The binder covers a mostly helical surface of a helix-turn-helix domain-containing protein from Enterobacter, where exposed hydrophobic side chains lie among arginines and glutamates.

Target sequence: MCIKFTLLKDRETVIKSLTHWIDSNLYRPITVLDVARKSGYSLAYIQRNFRQECGISIGLYIRSRKLEKAAHMLRHTQLSVSDIFTMLGYEEPSTFSDLPPRLDTTLS

Starting minibinder, 70 residues: MSELELARAIFERNTRLYRELIEAVRRRGEESGEEAEAERFVKLLEESFESFKREFEELFRELEEEEEEQ

Predicted starting complex, target first:
Amino acid sequence: MCIKFTLLKDRETVIKSLTHWIDSNLYRPITVLDVARKSGYSLAYIQRNFRQECGISIGLYIRSRKLEKAAHMLRHTQLSVSDIFTMLGYEEPSTFSDLPPRLDTTLS
Amino acid sequence: MSELELARAIFERNTRLYRELIEAVRRRGEESGEEAEAERFVKLLEESFESFKREFEELFRELEEEEEEQ
């Protein structure tokens, strides 16, 4: 049995690999289900272990990392606000949209 | 540090980050002459912050129950 995330020899190592994958894919609208699928474990199992190692859920981690990236880009680049948020996978709001962006890609 | 204490620290850090990000978005909109567009993203961030707070409240409740069982 030799897939990257199936060994369970070190929970910390598995979760670190997932955080690295998340951080490398922040420019996409990744979901909690995408992370669980990447891990090769059930959503329930990986959510619990992720929370124990990282202190927050996978969904909150993704949101937090995108916010940090956006803040960094605003401080260190001249990119427009629209460009920054589009690059991080957010939908651009419209005049008639009082609702948050569609969440079907971020549902847990 | 307990899971609850870690979660509280992360919550406080992200709350500051939301506030700083909203200010930075407004400032960039002023600098680029795109204030109306910047305010639309501020509203998105404010809604995201409310959702974030609700999700963290649920997490805190779960962690407090777990510690009370210990």

Two binder helices run along this surface, from target Arg51 and Ile56 at one end, past Ser64 and Leu67, to Leu74 and Phe85 at the other. All structures and outcomes here are computed from models of the interface, not measured. Each candidate adds substitutions to the parent sequence, the best design up to that point.

## Candidate 1

I'd call Leu21 to Ala with Phe52 to Leu a predicted winner for binding. Binder Ala21 only grazes target Leu67 and Ala71, where leucine was firmly seated, while binder Leu52 keeps target Leu60 and adds Arg63. Binder Asn14 and Val25 also gain contacts, so smaller side chains may let the helices settle closer. Both substitutions carry forward.

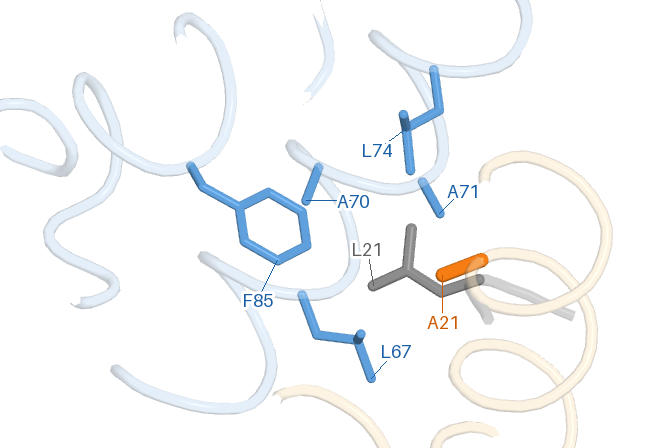
Binder Leu21 (gray) to Ala (orange), with target Leu67, Ala71 and Leu74 in blue. In every panel, a dashed line is a polar contact in that particular model; the description keeps to bonds found in a majority of the models.

## Candidate 2

With Asn14 to Glu and Arg40 to Val, the binder's predicted hold loosens sharply. Binder Glu14 still hydrogen-bonds to target Ser64 but loses the close fit against Ser64 and Leu67, and binder Val40 leaves target Pro93. A charge may be costly on this partly hydrophobic patch.

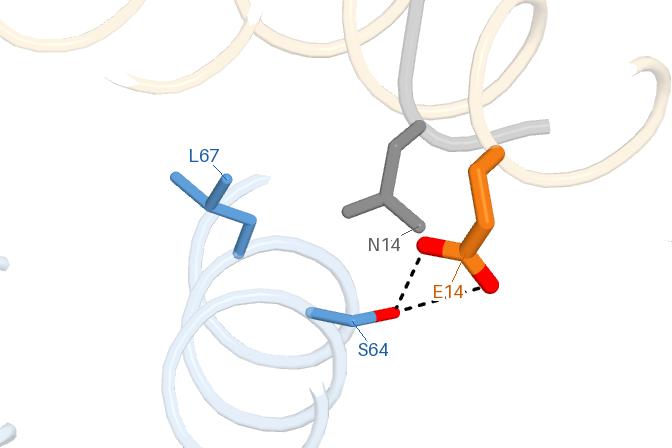
Binder Asn14 to Glu, beside target Ser64 and Leu67.

## Candidate 3

The variant with Arg13 to Met and Glu66 to Pro is predicted to bind less tightly than the parent sequence. Binder position 13 loses its salt bridge to target Glu68, and position 66 its bridge to target Arg51. Neither uncharged replacement can supply that attraction.

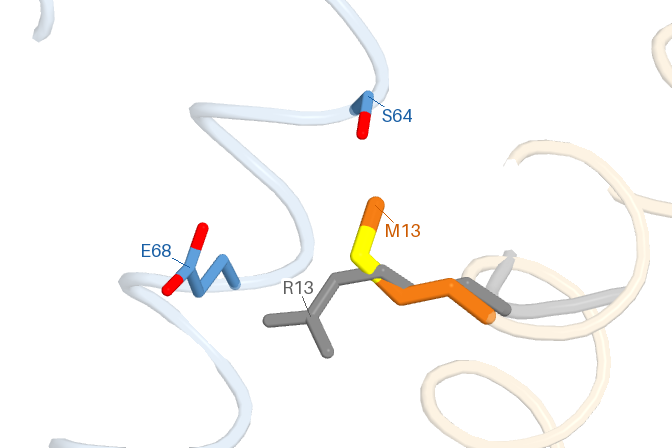
Binder Arg13 to Met, near target Ser64 and Glu68.

## Candidate 4

Due to Asn14 to Glu and Leu63 to Gly, the modelled interaction is badly undermined. Binder Glu14 again retains only its hydrogen bond to target Ser64. Binder Gly63 gives up a faint contact with target Arg51, and its flexibility may also weaken the helix.

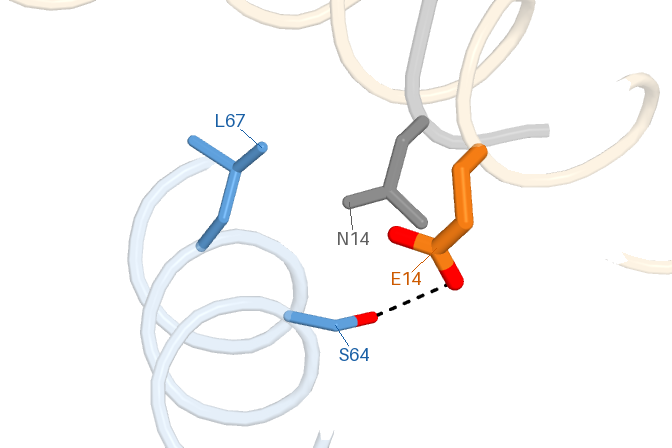
Binder Asn14 to Glu, with target Ser64 and Leu67.

## Candidate 5

Binder with Glu37 to Pro and Ser51 to Arg: a much weaker predicted hit than the parent sequence. Where serine brushed target Arg63, binder Arg51 brings a like charge close, suggesting repulsion. Binder position 37 has no steady contact either way, but proline could distort its helix.

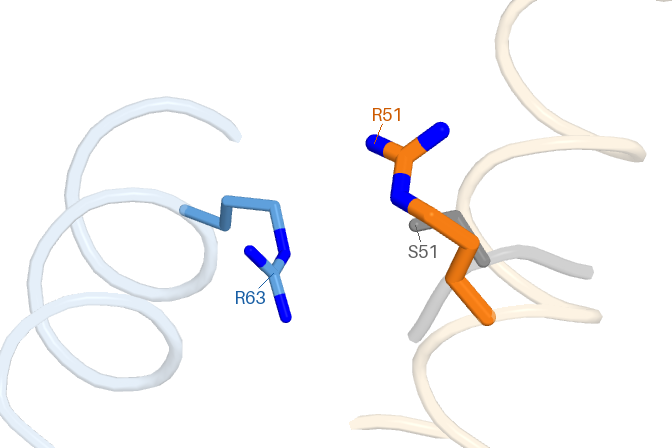
Binder Ser51 to Arg, near target Arg63.

## Candidate 6

Against this target, the variant with Ile10 to Thr and Arg40 to His is a worse predicted binder than the parent sequence. Binder Thr10 still meets target Gly55 and Ile56, though threonine offers less hydrophobic surface. Binder His40 loses target Pro93. Either change could account for the decline.

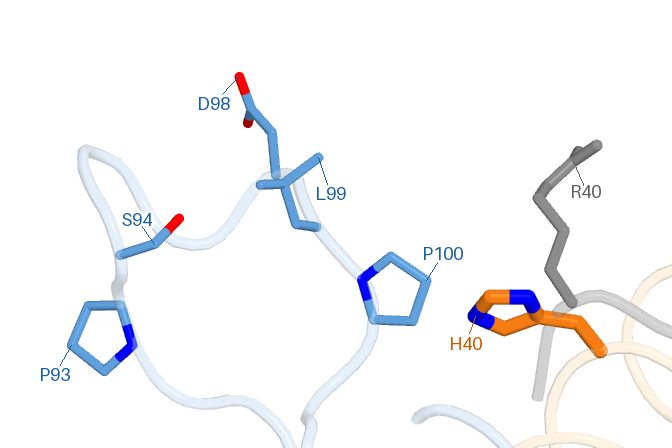
Binder Arg40 to His, with target Pro93 and Ser94.

## Candidate 7

I'd call Arg28 to Tyr with Phe56 to Met a heavy loser for predicted binding. Binder Arg28 hydrogen-bonds to the backbone of target Leu74, Thr77 and Leu79, a network tyrosine cannot reproduce; it merely rests against target Val81. Binder Met56 keeps target Ile56 but drops Leu60.

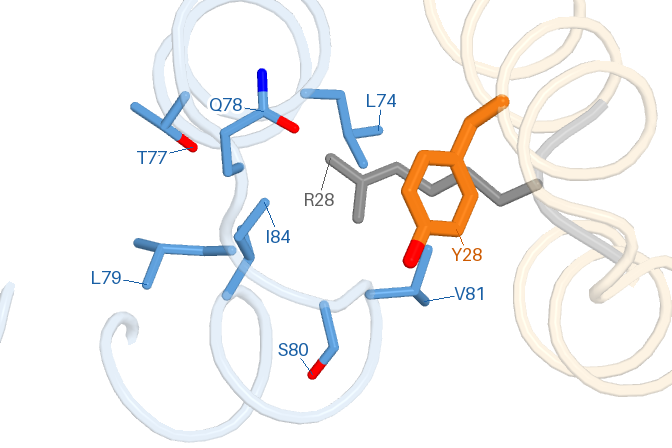
Binder Arg28 to Tyr, with target Leu74, Thr77, Leu79 and Val81.

## Candidate 8

With Glu3 to Ala and Ile10 to Met, the computed hold on the target loosens. Binder Ala3 forfeits a salt bridge to target Arg51 and contact with Gln52, while binder Met10 preserves contact with target Gly55 and Ile56. The missing bridge is a plausible cause, though it is not tested alone.

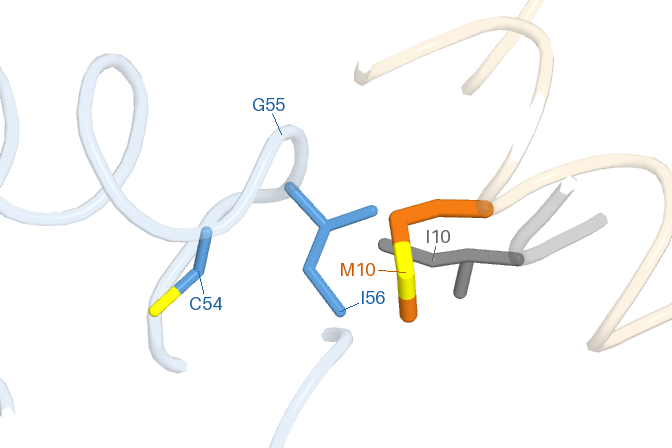
Binder Ile10 to Met, beside target Cys54, Gly55 and Ile56.

## Candidate 9

The variant with Phe41 to Ala and Ser48 to Ile is predicted to bind more tightly than the parent sequence. Binder Phe41 spans target Val81, Ser82, Phe85 and Pro93; alanine keeps only Phe85. Binder Ile48 trades a backbone hydrogen bond with target Arg63 for contact with Tyr90, and binder Arg40 gains a salt bridge to target Glu91. Hydrophobic bulk may fit better farther along this helix. Both substitutions carry forward.

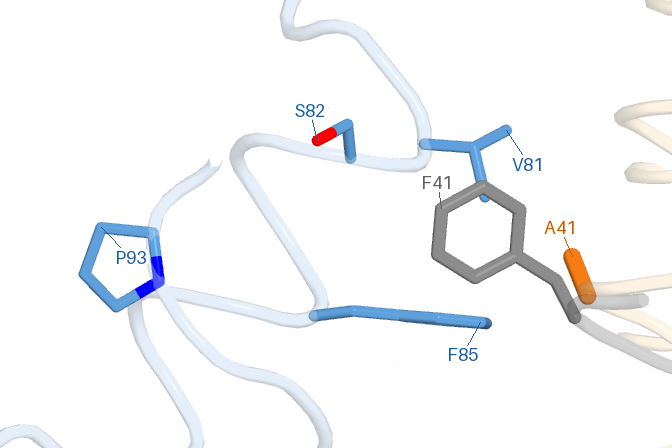
Binder Phe41 to Ala, with target Val81, Ser82, Phe85 and Pro93.

## Candidate 10

Due to Leu52 to Tyr and Leu63 to Gln, the predicted interaction is severely weakened. Binder Tyr52 keeps target Leu60 and Arg63, reaches Leu67 and hydrogen-bonds to Ser64. Binder Asn14 loses its fit against those last residues, so the ring may be displacing it. Binder Gln63 loses a light touch on target Arg51.

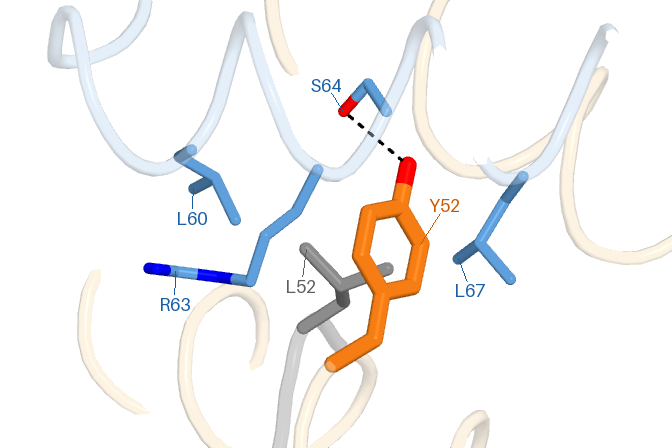
Binder Leu52 to Tyr, among target Leu60, Arg63, Ser64 and Leu67.

## Candidate 11

Binder with Leu52 to Phe and Phe56 to Arg: a far weaker computed hit than the parent sequence. The restored binder Phe52 meets target Leu60 but not Arg63. Binder Arg56 abandons target Ile56 and Leu60, a hydrophobic patch that probably suits a charge poorly.

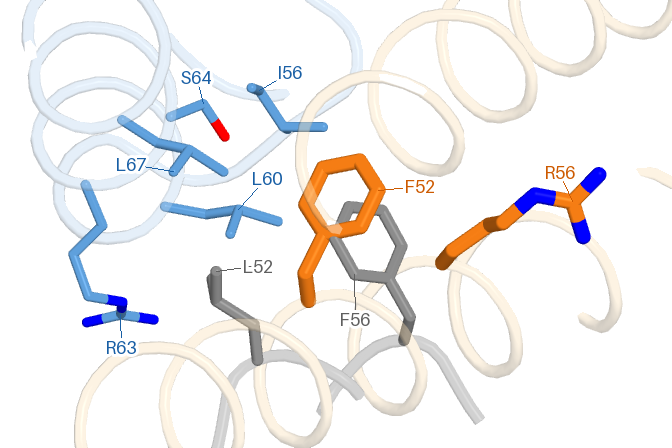
Binder Leu52 to Phe and Phe56 to Arg, with target Ile56, Leu60 and Arg63.

## Candidate 12

For this target, the variant with Leu17 to Phe and Glu20 to Pro is predicted to be about as good a binder as the parent sequence. Binder position 17 moves from target Glu68 and Ala71 to Arg75, and binder Pro20 touches that arginine without the former salt bridge. The contacts do not explain why a helical proline is tolerated here. Neither substitution is kept.

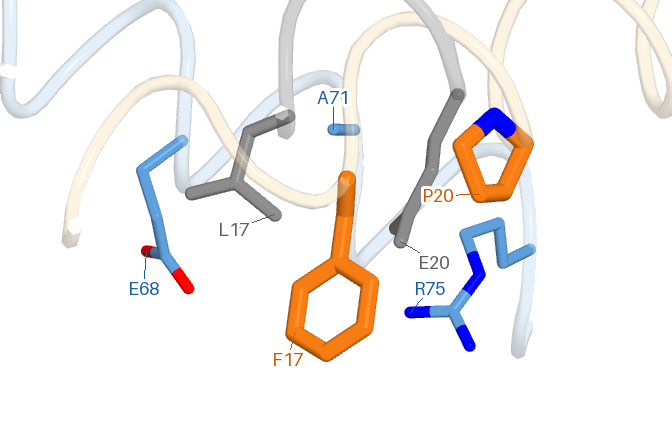
Binder Leu17 to Phe and Glu20 to Pro, with target Glu68, Ala71 and Arg75.

## Candidate 13

I'd call Ala41 to Met with Phe49 to Asp a predicted loser by a wide margin. Binder Met41 regains target Val81 and Ser82, but the bridge from binder Arg40 to target Glu91 disappears. Binder Phe49 only skims target Leu67 and aspartate makes no steady contact, so any harm there may involve the binder's own folding.

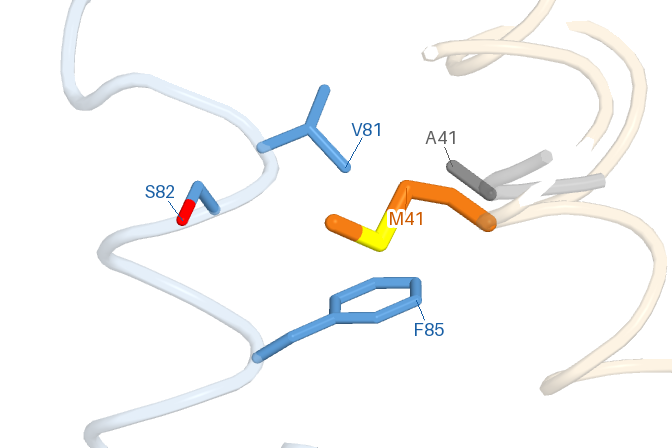
Binder Ala41 to Met, beside target Val81, Ser82 and Phe85.

## Candidate 14

With Arg13 to Lys and Phe56 to Trp, the modelled hold slackens greatly. Binder Lys13 keeps the salt bridge to target Glu68, and binder Trp56 still covers target Ile56 and Leu60. These contacts do not explain the drop, although binder Arg40 again loses target Glu91.

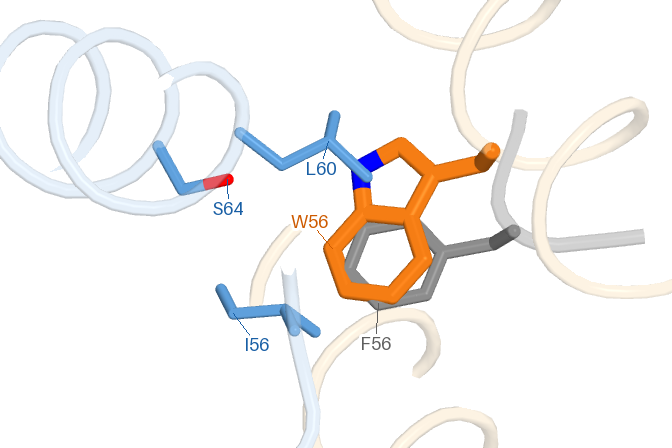
Binder Phe56 to Trp, with target Ile56, Leu60 and Ser64.

## Candidate 15

The variant with Ala21 to Leu and Leu59 to Phe is expected to bind far less tightly than the parent sequence. Binder Leu21 extends beyond target Ala71 to Leu67, Ala70 and Leu74, and binder Phe59 beyond target Ile56 to Arg51 and Leu60. Binder Glu3, Val25 and Arg40 lose contacts, so the added bulk may prop the surfaces apart.

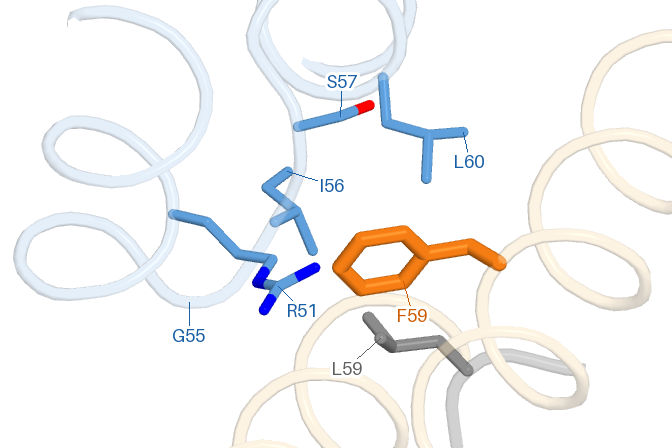
Binder Leu59 to Phe, near target Arg51, Ile56 and Leu60.

## Candidate 16

Due to Leu6 to Phe and Arg28 to Ile, the computed interaction is undermined. Binder Phe6 keeps target Gly55 but loses Cys54. Binder Ile28 lies against target Val81, and its hydrocarbon side chain cannot replace arginine's hydrogen bonds to the target backbone.

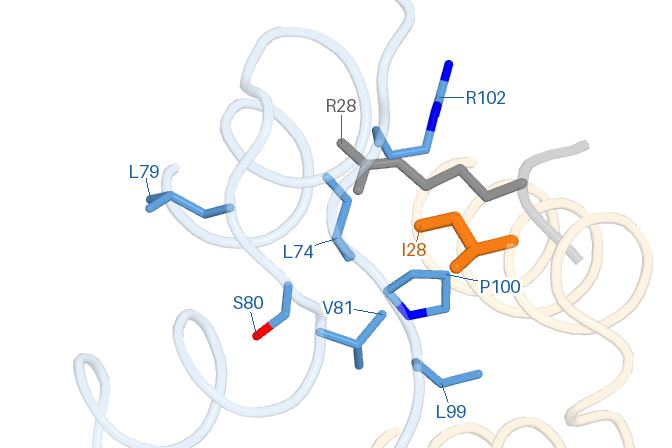
Binder Arg28 to Ile, with target Leu74, Leu79 and Val81.

## Candidate 17

Binder with Asn14 to Val and Leu17 to Ala: a stronger predicted hit than the parent sequence. Binder Val14 stays against target Ser64, without the hydrogen bond or the Leu67 contact. Binder Ala17 keeps target Glu68 and releases Ala71, while binder Leu52 shifts from target Leu60 to Leu67. Compact nonpolar side chains may seat this stretch better. Both substitutions carry forward.

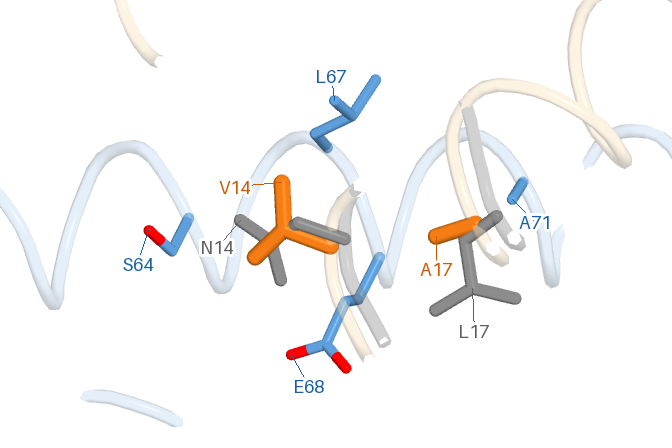
Binder Asn14 to Val and Leu17 to Ala, with target Ser64, Leu67, Glu68 and Ala71.

## Candidate 18

Against this target, the variant with Arg28 to Glu and Leu52 to Gly is a poorer modelled binder than the parent sequence. Binder Glu28 cannot donate arginine's hydrogen bonds and loses steady contact. Binder Gly52, lacking a side chain, leaves target Arg63 and Leu67 and scarcely reaches Leu60.

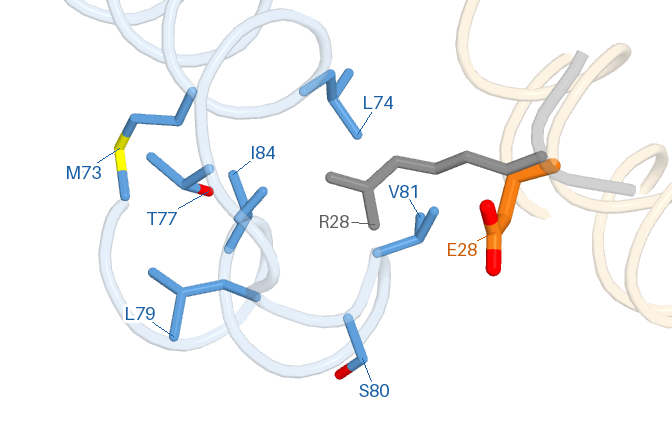
Binder Arg28 to Glu, near target Leu74, Thr77 and Leu79.

## Candidate 19

I'd call Ala21 to Val with Phe56 to Gln a major loser for predicted binding. Binder Val21 adds target Leu67 to its Ala71 contact, while the polar binder Gln56 keeps target Leu60 but loses Ile56. The binder also shifts on the target, perhaps reflecting extra bulk at one site and weaker hydrophobic contact at the other.

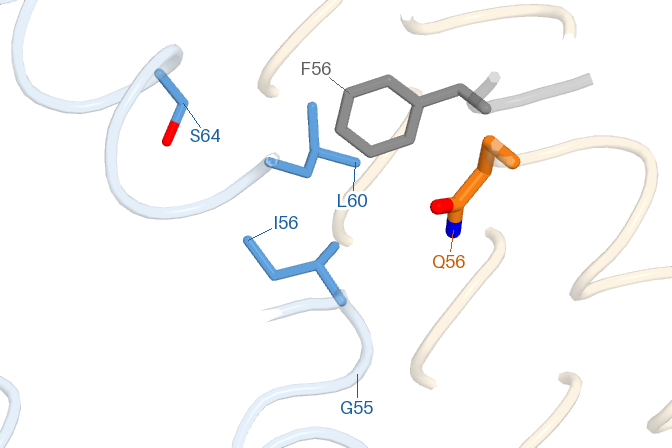
Binder Phe56 to Gln, with target Ile56 and Leu60.

## What the target favors

Candidate 17 is the best design overall, with far better predicted binding than the start and a confidently modelled interface. It carries Asn14 to Val, Leu17 to Ala, Leu21 to Ala, Phe41 to Ala, Ser48 to Ile and Phe52 to Leu.

Final sequence: MSELELARAIFERVTRAYREAIEAVRRRGEESGEEAEAERAVKLLEEIFESLKREFEELFRELEEEEEEQ

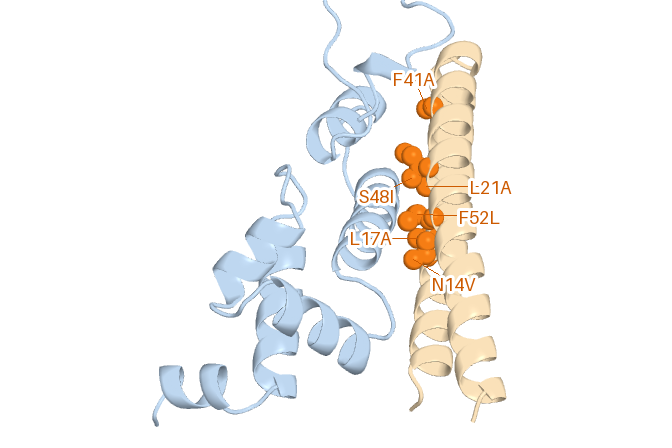
The final complex, with the target pale blue, the binder pale orange and side chains that differ from the start as orange spheres.

Because the substitutions come in pairs, preferences at single positions are inferences. The predictions favor keeping binder Arg28, which bonds to the backbone of target Leu74, Thr77 and Leu79, and binder Phe56, which covers target Ile56 and Leu60. Every candidate replacing either fares worse.

Elsewhere, they favor small nonpolar binder residues: Val14 at target Ser64, Ala17 at target Glu68, Ala21 at target Ala71 and Ala41 at target Phe85. Medium aliphatic side chains suit binder position 48, against target Tyr90, and position 52, against target Arg63 and Leu67. The favored design also keeps complementary charges, pairing binder Glu3, Arg13, Glu20 and Glu55 with target Arg51, Glu68, Arg75 and Arg63, respectively.

The predictions argue against glutamate at binder position 14, arginine at binder position 51 beside target Arg63, and extra bulk at binder positions 21, 41, 52 and 59. Larger side chains there often touch more of the target, yet the candidates carrying them are predicted to bind less well.